The binder covered an exposed β-strand edge and the neighbouring helix on a peptidase dimerization domain-containing protein from Hyphomicrobiales. The design was a 67-residue minibinder that laid its third strand along that edge and its helix against the adjoining surface.

Target sequence: RAHKGKAAARLTVRGRSGHSSRPDQGLNAIHAITDVLACARAEAEQLASGPFEHVFEPPYSSLQVGTLKGGQAVNIIPDSCEAEFEAVACTHLTLPT

Starting binder: QRRRVRERESGHRPTVEYRYRRSDSPFVAPLDVRLEPGVTRRQRARLVAIYGRLFDRIVAELDRYAR

Folding the sequences together gives this model.
């Protein structure tokens, strides 16, 4: 019988805090993670194009960003942003080695 | 060193640890992967490949921000 395998992951990006009026003194962790999240979306789209295991619905492996957390206050450049992911891989249990 | 990768299996929940750290970058960005107990060897290979590709992109994006 087929079943799905799962792996969760946590990414923590650490930058440097500062007042929002002084971008020259900080490194915004939320800004830094933005393109990483876009890359995760692109990976998920690529996985959706195959390979397929048609005993599953949907029949492809997946990757989702499940949570995103960051920031302390609107006027403080965040020095930390955390994203959590889940990837699911499908495979038949009866396949030979 | 642009990235550091460490794989470790212990107990019922194998982990794969990816670490982004560079001497010329202010960012530190660990990616910690935990595999569900009972994943098959084939499933593990697929899951590790997914997160490996994601981590390569993470390295590239953070390198871009560090410039």
């Amino acid at each position: 019988r087929a079943h799905k395998g799962k792996a969760a992951a946590r990414l923590t990006v650490r930058g440097r805090s500062g007042h929002s009026s002084r971008p020259d003194q900080g490194l915004n962790a939320i800004h830094a993670i933005t393109d990483v999240l876009a890359c995760a979306r692109a990976e998920a789209e690529q996985l959706a194009s195959g390979p397929f295991e048609h005993v599953f619905e949907p029949p492809y492996s997946s990757l989702q960003v499940g949570t995103l957390k960051g920031g302390q206050a609107v006027n403080i450049i965040p020095d930390s942003c955390e994203a959590e992911f889940e990837a699911v891989a499908c495979t038949h249990l009866t396949l030979p080695t | 060193q642009r990235r550091r990768v460490r794989e470790r299996e212990s107990g019922h929940r194998p982990t794969v640890e990816y670490r982004y750290r560079r001497s010329d970058s202010p960012f530190v960005a660990p990616l910690d992967v935990r595999l569900e107990p009972g994943v098959t060897r084939r499933q593990r290979a697929r899951l590790v490949a997914i997160y490996g590709r994601l981590f390569d992109r993470i390295v590239a994006e953070l390198d871009r921000y560090a410039r």

The structures and all effects on binding described here were a model's predictions, presumably reasonable guesses, and none was measured. Each candidate was made from the best design so far, its parent, and compared with it. Every swap was in the binder.

Introducing Arg42→Ala and Arg46→Glu gave no shift in predicted binding. In the binder's helix, Ala42 gave up contact with target Leu95, while Glu46 traded a hydrogen bond to the target's Cys90 backbone for bonds to Ser61 and Thr91. The gains and losses may have cancelled, and the starting design remained the parent.

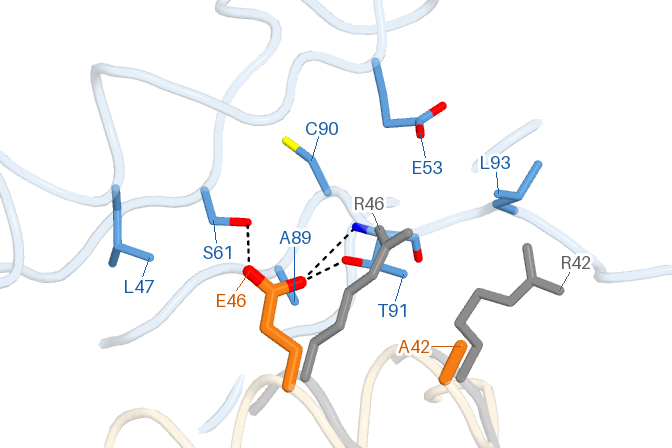
Arg42→Ala and Arg46→Glu near target Ser61, Ala89, Cys90 and Thr91, with old side chains in gray, new ones in orange and target residues in blue. The close-ups each come from a single predicted structure, whose polar contacts are dashed; some don't hold up in repeat predictions, and the text doesn't count them.

For binding the target, Arg34→Ile with Leu35→Tyr was predicted to be on par with the parent. Ile34 kept the backbone hydrogen bond to target Ala8, a strand pairing that needs no particular side chain. Tyr35 settled against target Ala7 without evident benefit, and neither swap was kept.

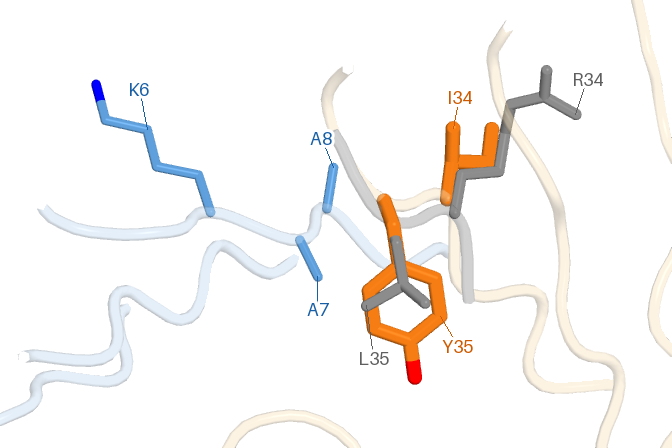
Arg34→Ile and Leu35→Tyr beside target Lys6, Ala7 and Ala8.

In the Leu35→Lys, Val39→Ala candidate, modelled recognition of the target was poorer than in the parent. Lys35 only grazed target Lys6, and the shortened loop residue at 39 largely lost its packing on target Gly5. A second positive charge near that lysine or the thinner packing could have been responsible, and the pair was discarded.

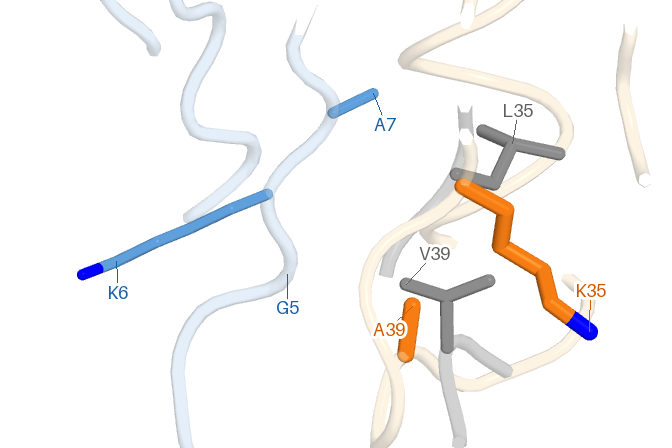
Leu35→Lys and Val39→Ala beside target Gly5, Lys6 and Ala7.

With Pro30→Val, the binder was predicted to bind more tightly. Position 30, in the pairing strand, kept its backbone hydrogen bond to target Thr12 but lost its packing there, so added contact was not the explanation. Proline lacks an amide hydrogen and fits poorly within a β-strand, and removing it plausibly allowed more regular pairing. This became the parent.

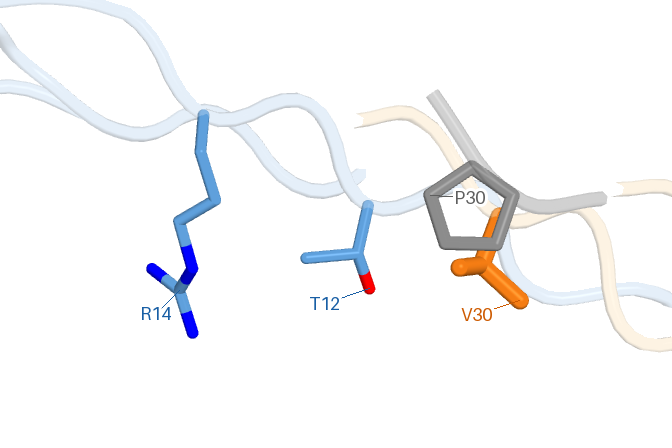
Pro30→Val beside target Thr12 and Arg14.

With Arg57→Met and Glu61→Lys, the computed association seemed to hold. Met57 lay against Cys39 and Glu43 of the target helix, giving up arginine's salt bridge to Asp35. Lys61 replaced an acid near that same aspartate and packed on it. One electrostatic advantage may have been traded for another, and the parent stayed.

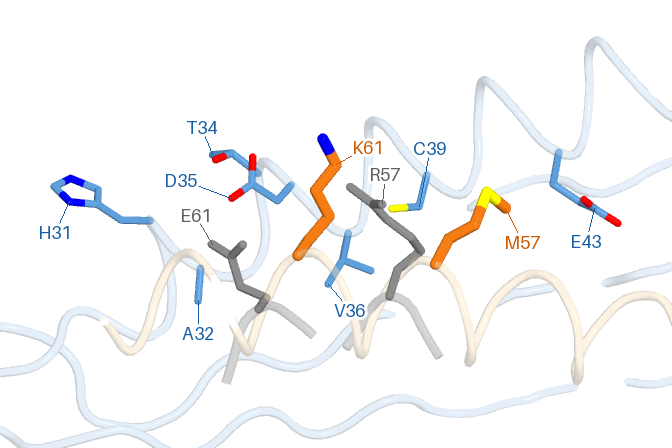
Arg57→Met and Glu61→Lys facing target Asp35, Cys39 and Glu43.

The Glu36→Lys, Thr40→Met candidate, set against the parent, was predicted to be an equivalent binder. Despite the reversed charge, loop residue 36 kept both its backbone hydrogen bond and its packing with target Lys6. Met40 lost threonine's contact with target Leu93 and only brushed His3 and Thr91. Both swaps were dropped.

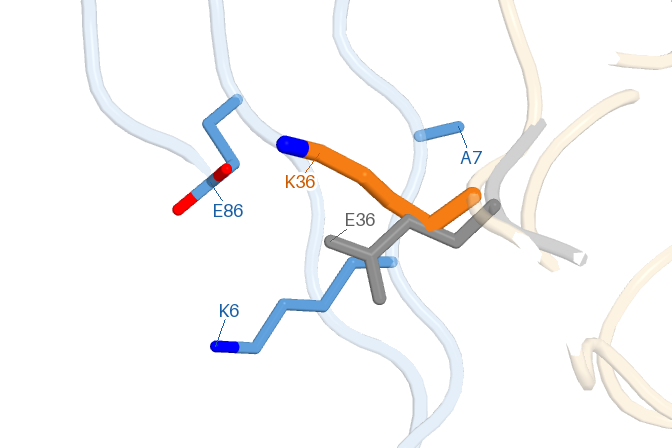
Glu36→Lys near target Lys6, Ala7 and Glu86.

Introducing Val30→Ala and Tyr65→Arg brought an improvement in predicted binding. Ala30 preserved the backbone bond to target Thr12. At the end of the binder's helix, Arg65 packed on target His31 as well as the Ala32 that tyrosine had touched. Its positive charge might also have suited the nearby target Asp35, but the two swaps' contributions could not be separated. Both were carried forward.

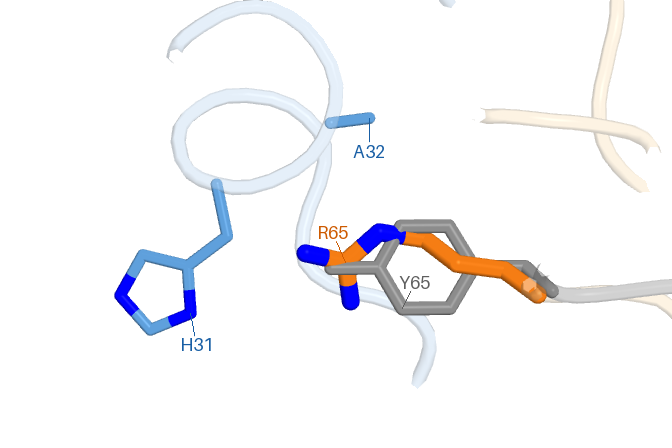
Tyr65→Arg against target His31 and Ala32.

Glu36→Arg with Glu61→Asp left the binder level with its new parent in modelled binding. Arg36 held the backbone bond to target Lys6 while bringing a like charge close to it, and Asp61 similarly sat against target Asp35. Any repulsion was apparently mild, perhaps because water screened these charges. The pair was not retained.

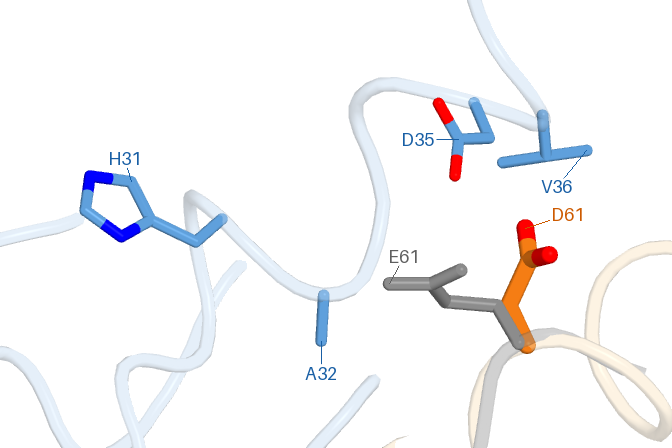
Glu61→Asp near target Ala32, Asp35 and Val36.

In the Ile58→Val candidate, predicted recognition equalled that of the parent. This binder helix residue had packed on target Ile33 and Val36, and valine touched Leu11 and Val36 instead. The hydrophobic patch between the target's strand and helix seemed to accept either branched side chain, and isoleucine stayed.

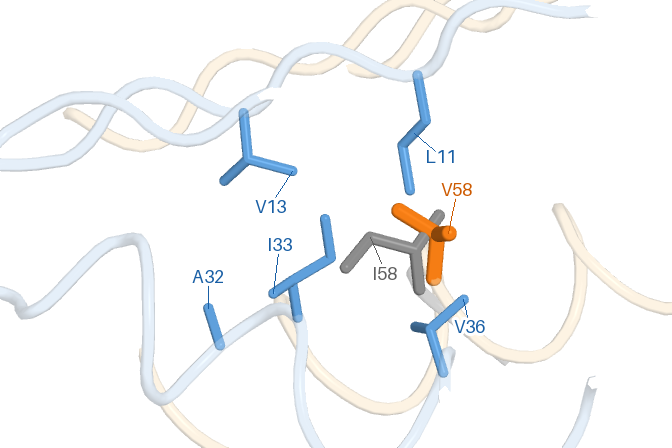
Ile58→Val among target Leu11, Ile33 and Val36.

With Arg57→His, the binder was expected to bind just as tightly. Histidine packed on target Cys39 as arginine had, and as methionine had earlier. That contact apparently did not require a long cationic side chain, and the parent was unchanged.

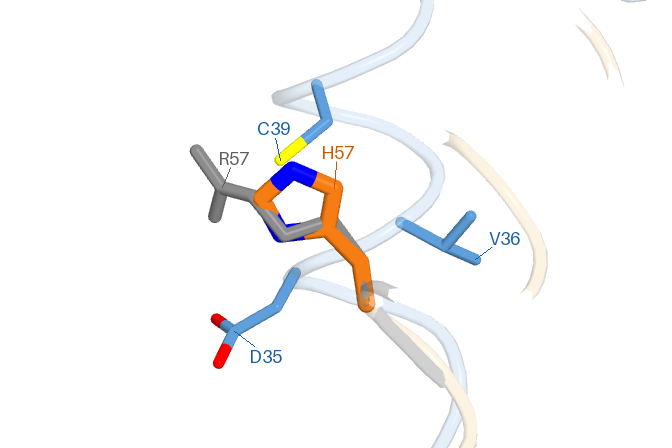
Arg57→His beside target Asp35, Val36 and Cys39.

With Ala29→Leu, the modelled association seemed to hold steady. The larger strand residue reached target Leu11 and Val13, where alanine had made only glancing contact with Thr12 and Val13. Meanwhile the binder's Phe27 shifted from target Gly15 and Leu27 onto Val13. Packing may have been redistributed more than increased, and the swap was set aside.

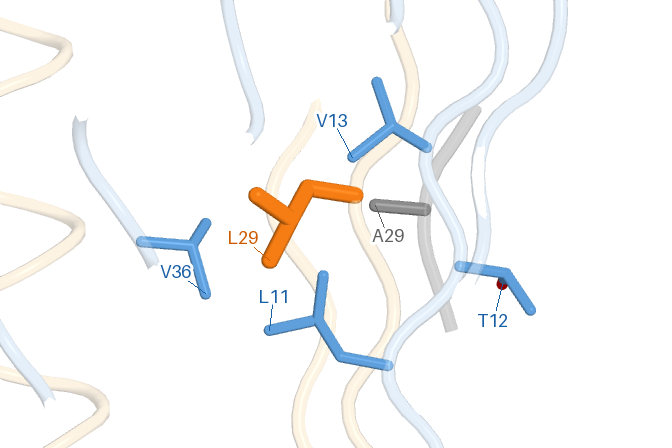
Ala29→Leu near target Leu11, Thr12 and Val13.

The Phe27→Gly, Arg65→His candidate came out as a binder of equivalent predicted strength. Glycine gave up the loop's aromatic packing on target Gly15, Leu27 and Ala32, and His65 made no lasting contact where arginine had touched His31 and Ala32. That such losses cost nothing suggested this end of the interface bore little load, and cautioned against crediting Arg65 for the earlier gain. The parent stood.

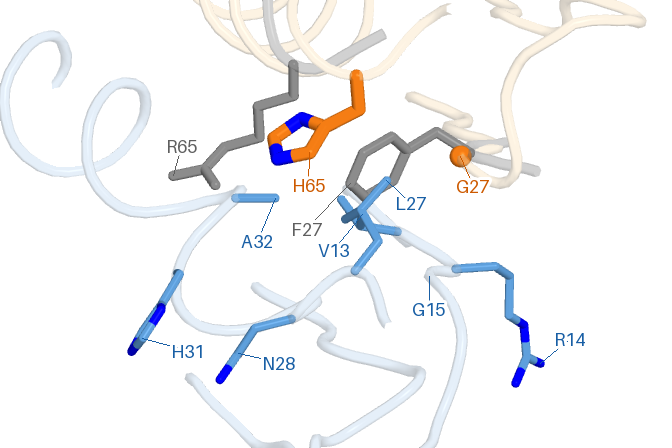
Phe27→Gly and Arg65→His near target Gly15, Leu27, His31 and Ala32.

Introducing Leu35→Met and Leu47→Met produced no shift in computed binding. Met35 touched target Ala7 as leucine had. In the binder's helix, Met47 kept target Lys6, Ala7 and Ala89 but exchanged Ala87 and Val88 for Gly5. A flexible hydrophobic chain seemed able to cover these small residues about as well, and both leucines stayed.

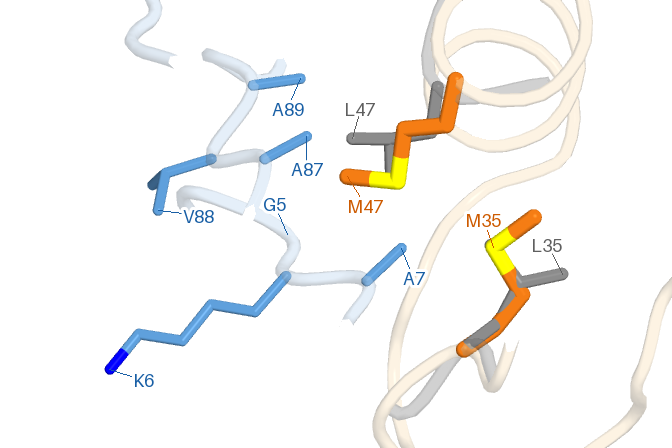
Leu35→Met and Leu47→Met over target Gly5, Lys6, Ala7, Ala87, Val88 and Ala89.

Phe27→Tyr with Ala30→Asp put the binder on par with the parent in predicted affinity. Tyr27 retained target Gly15 and Leu27 but lost Ala32, while Asp30 kept the backbone bond to target Thr12. Position 30 had now accepted a branched, a small and an acidic residue, consistent with a mainly backbone role. Neither swap was adopted.

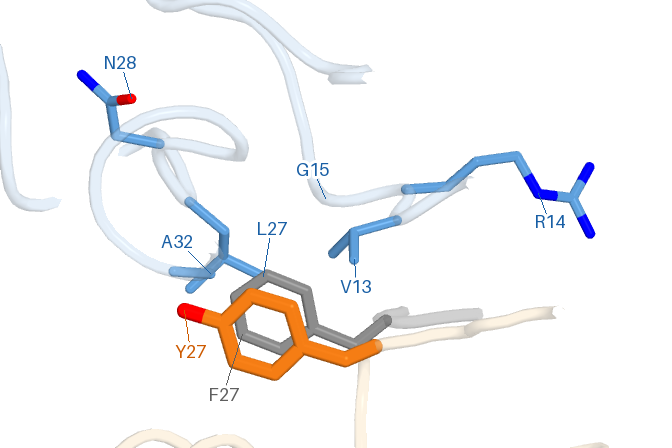
Phe27→Tyr near target Gly15, Leu27 and Ala32.

In the Val28→Pro, Glu61→Ala candidate, modelled recognition improved over the parent. Pro28 kept the backbone hydrogen bond to target Arg14 and added packing against it, and its ring may have stiffened the loop leading into the strand. Ala61 touched target Asp35, whereas glutamate had packed on Ala32. Removing an acid there might have helped, although lysine and aspartate had each appeared in neutral pairs. Neither swap was tested alone, and together they formed the next parent.

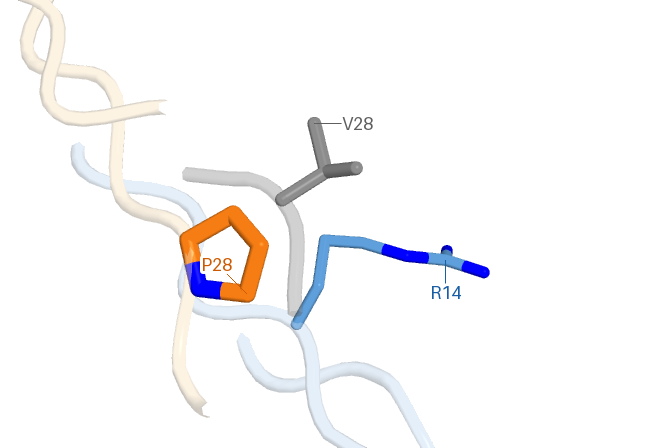
Val28→Pro against target Arg14.

With Ser23→Pro and Arg46→Glu, the binder was predicted to bind less tightly. Loop position 23 had no stable target contact before or after. Glu46 kept its packing on target Ala89 and again bonded to Ser61 and Thr91, but binder Gln43, Leu54 and Leu62 each lost a contact. Since Glu46 had been tolerated alongside Ala42, the cause was uncertain, and proline may have acted indirectly. The candidate was rejected.

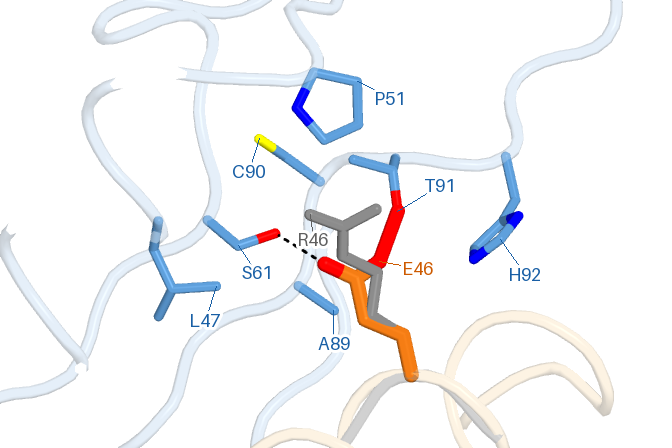
Arg46→Glu near target Ser61, Ala89 and Thr91.

With Leu35→Pro, the predicted association was maintained. Proline packed on target Ala7, which leucine had only skimmed in this parent. Position 35 lay at the strand's end and made no backbone bond to the target, which may explain why proline was acceptable here. Leucine was kept.

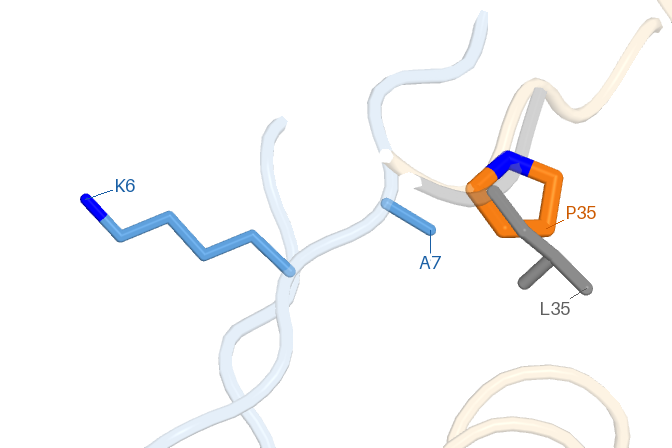
Leu35→Pro beside target Lys6 and Ala7.

The Arg34→Glu, Arg46→Glu candidate, set against the parent, was a weaker binder in the model. Glu34 preserved the backbone bond to target Ala8, and Glu46 stayed on target Ala89 and added a hydrogen bond to Ser61. Elsewhere, binder Leu54 lost target Leu63, and Arg65 lost a hydrogen bond to target Thr34. The double charge reversal may have been unfavorable, and it was not kept.

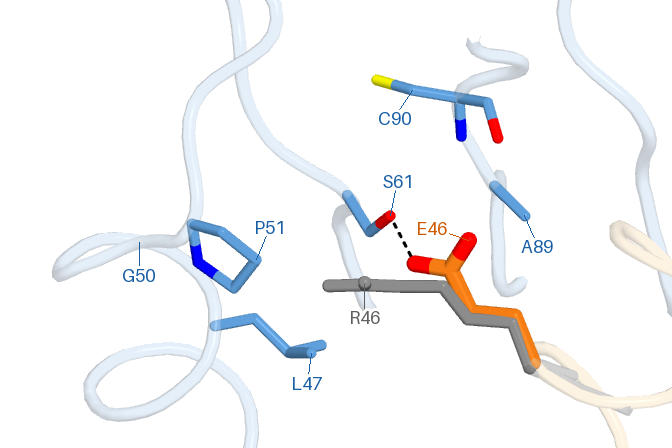
Arg46→Glu near target Ser61, Ala89 and Cys90.

Introducing Arg34→Glu alone gave a decline in predicted binding, so this swap could have accounted for the preceding loss. The backbone bond to target Ala8 survived, and the contacts offered no explanation. Because isoleucine had been tolerated here in a pair, gaining a negative charge seemed a likelier problem than losing arginine. The parent was retained.

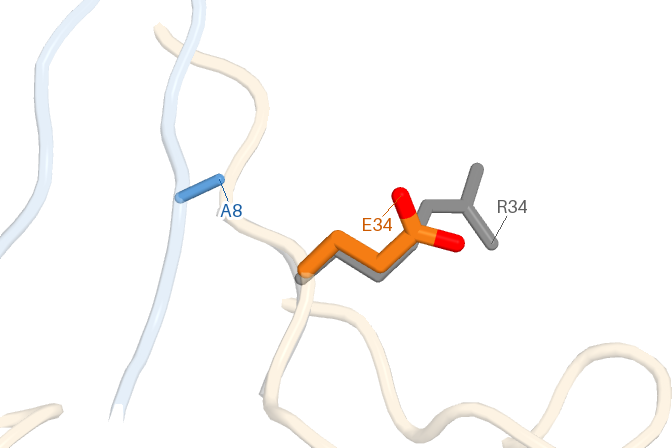
Arg34→Glu beside target Ala8.

The best design overall was the candidate that introduced Val28→Pro and Glu61→Ala. It also carried Ala30, reached by way of valine, and Arg65. It was predicted to bind far better than the starting design, with a confidently modelled interface.

Final binder: QRRRVRERESGHRPTVEYRYRRSDSPFPAALDVRLEPGVTRRQRARLVAIYGRLFDRIVAALDRRAR

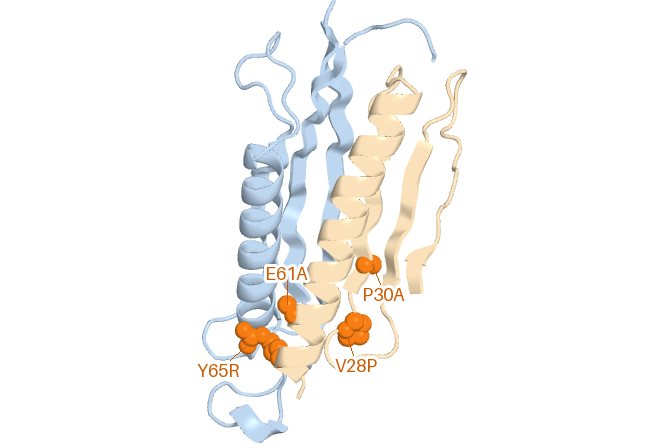
The whole final complex, with the target in pale blue, the binder in pale orange and the side chains that differ from the start as orange spheres.

For this target, the predictions favored a strand whose backbone paired through binder positions 28, 30, 32, 34 and 36 with target Arg14, Thr12, Arg10, Ala8 and Lys6. Proline suited the entry at 28, whereas position 30 did better without it and accepted valine, alanine or aspartate.

Beside that strand, the favored designs kept a hydrophobic core. Binder Leu31 packed on target Ala9, Leu11 and Phe85, Leu47 covered Ala7 and Ala87 through Ala89, and Leu54 and Ile58 met the target helix. Binder Tyr51 packed on target Leu63 and Phe85 while hydrogen-bonding to the Ala7 and Ala87 backbones. Methionine served at 47 and valine at 58, but 31, 51 and 54 were never varied, so their importance was inferred from contacts alone.

Along the target helix, the final model paired binder Arg53 and Arg57 with Glu43, and Arg65 with Asp35, with a small alanine at 61, although positions 57 and 65 tolerated other residues. The clearest things to avoid were proline at 30 and glutamate at 34. The predictions also disfavored Lys35 with Ala39 and Pro23 with Glu46, but only as pairs.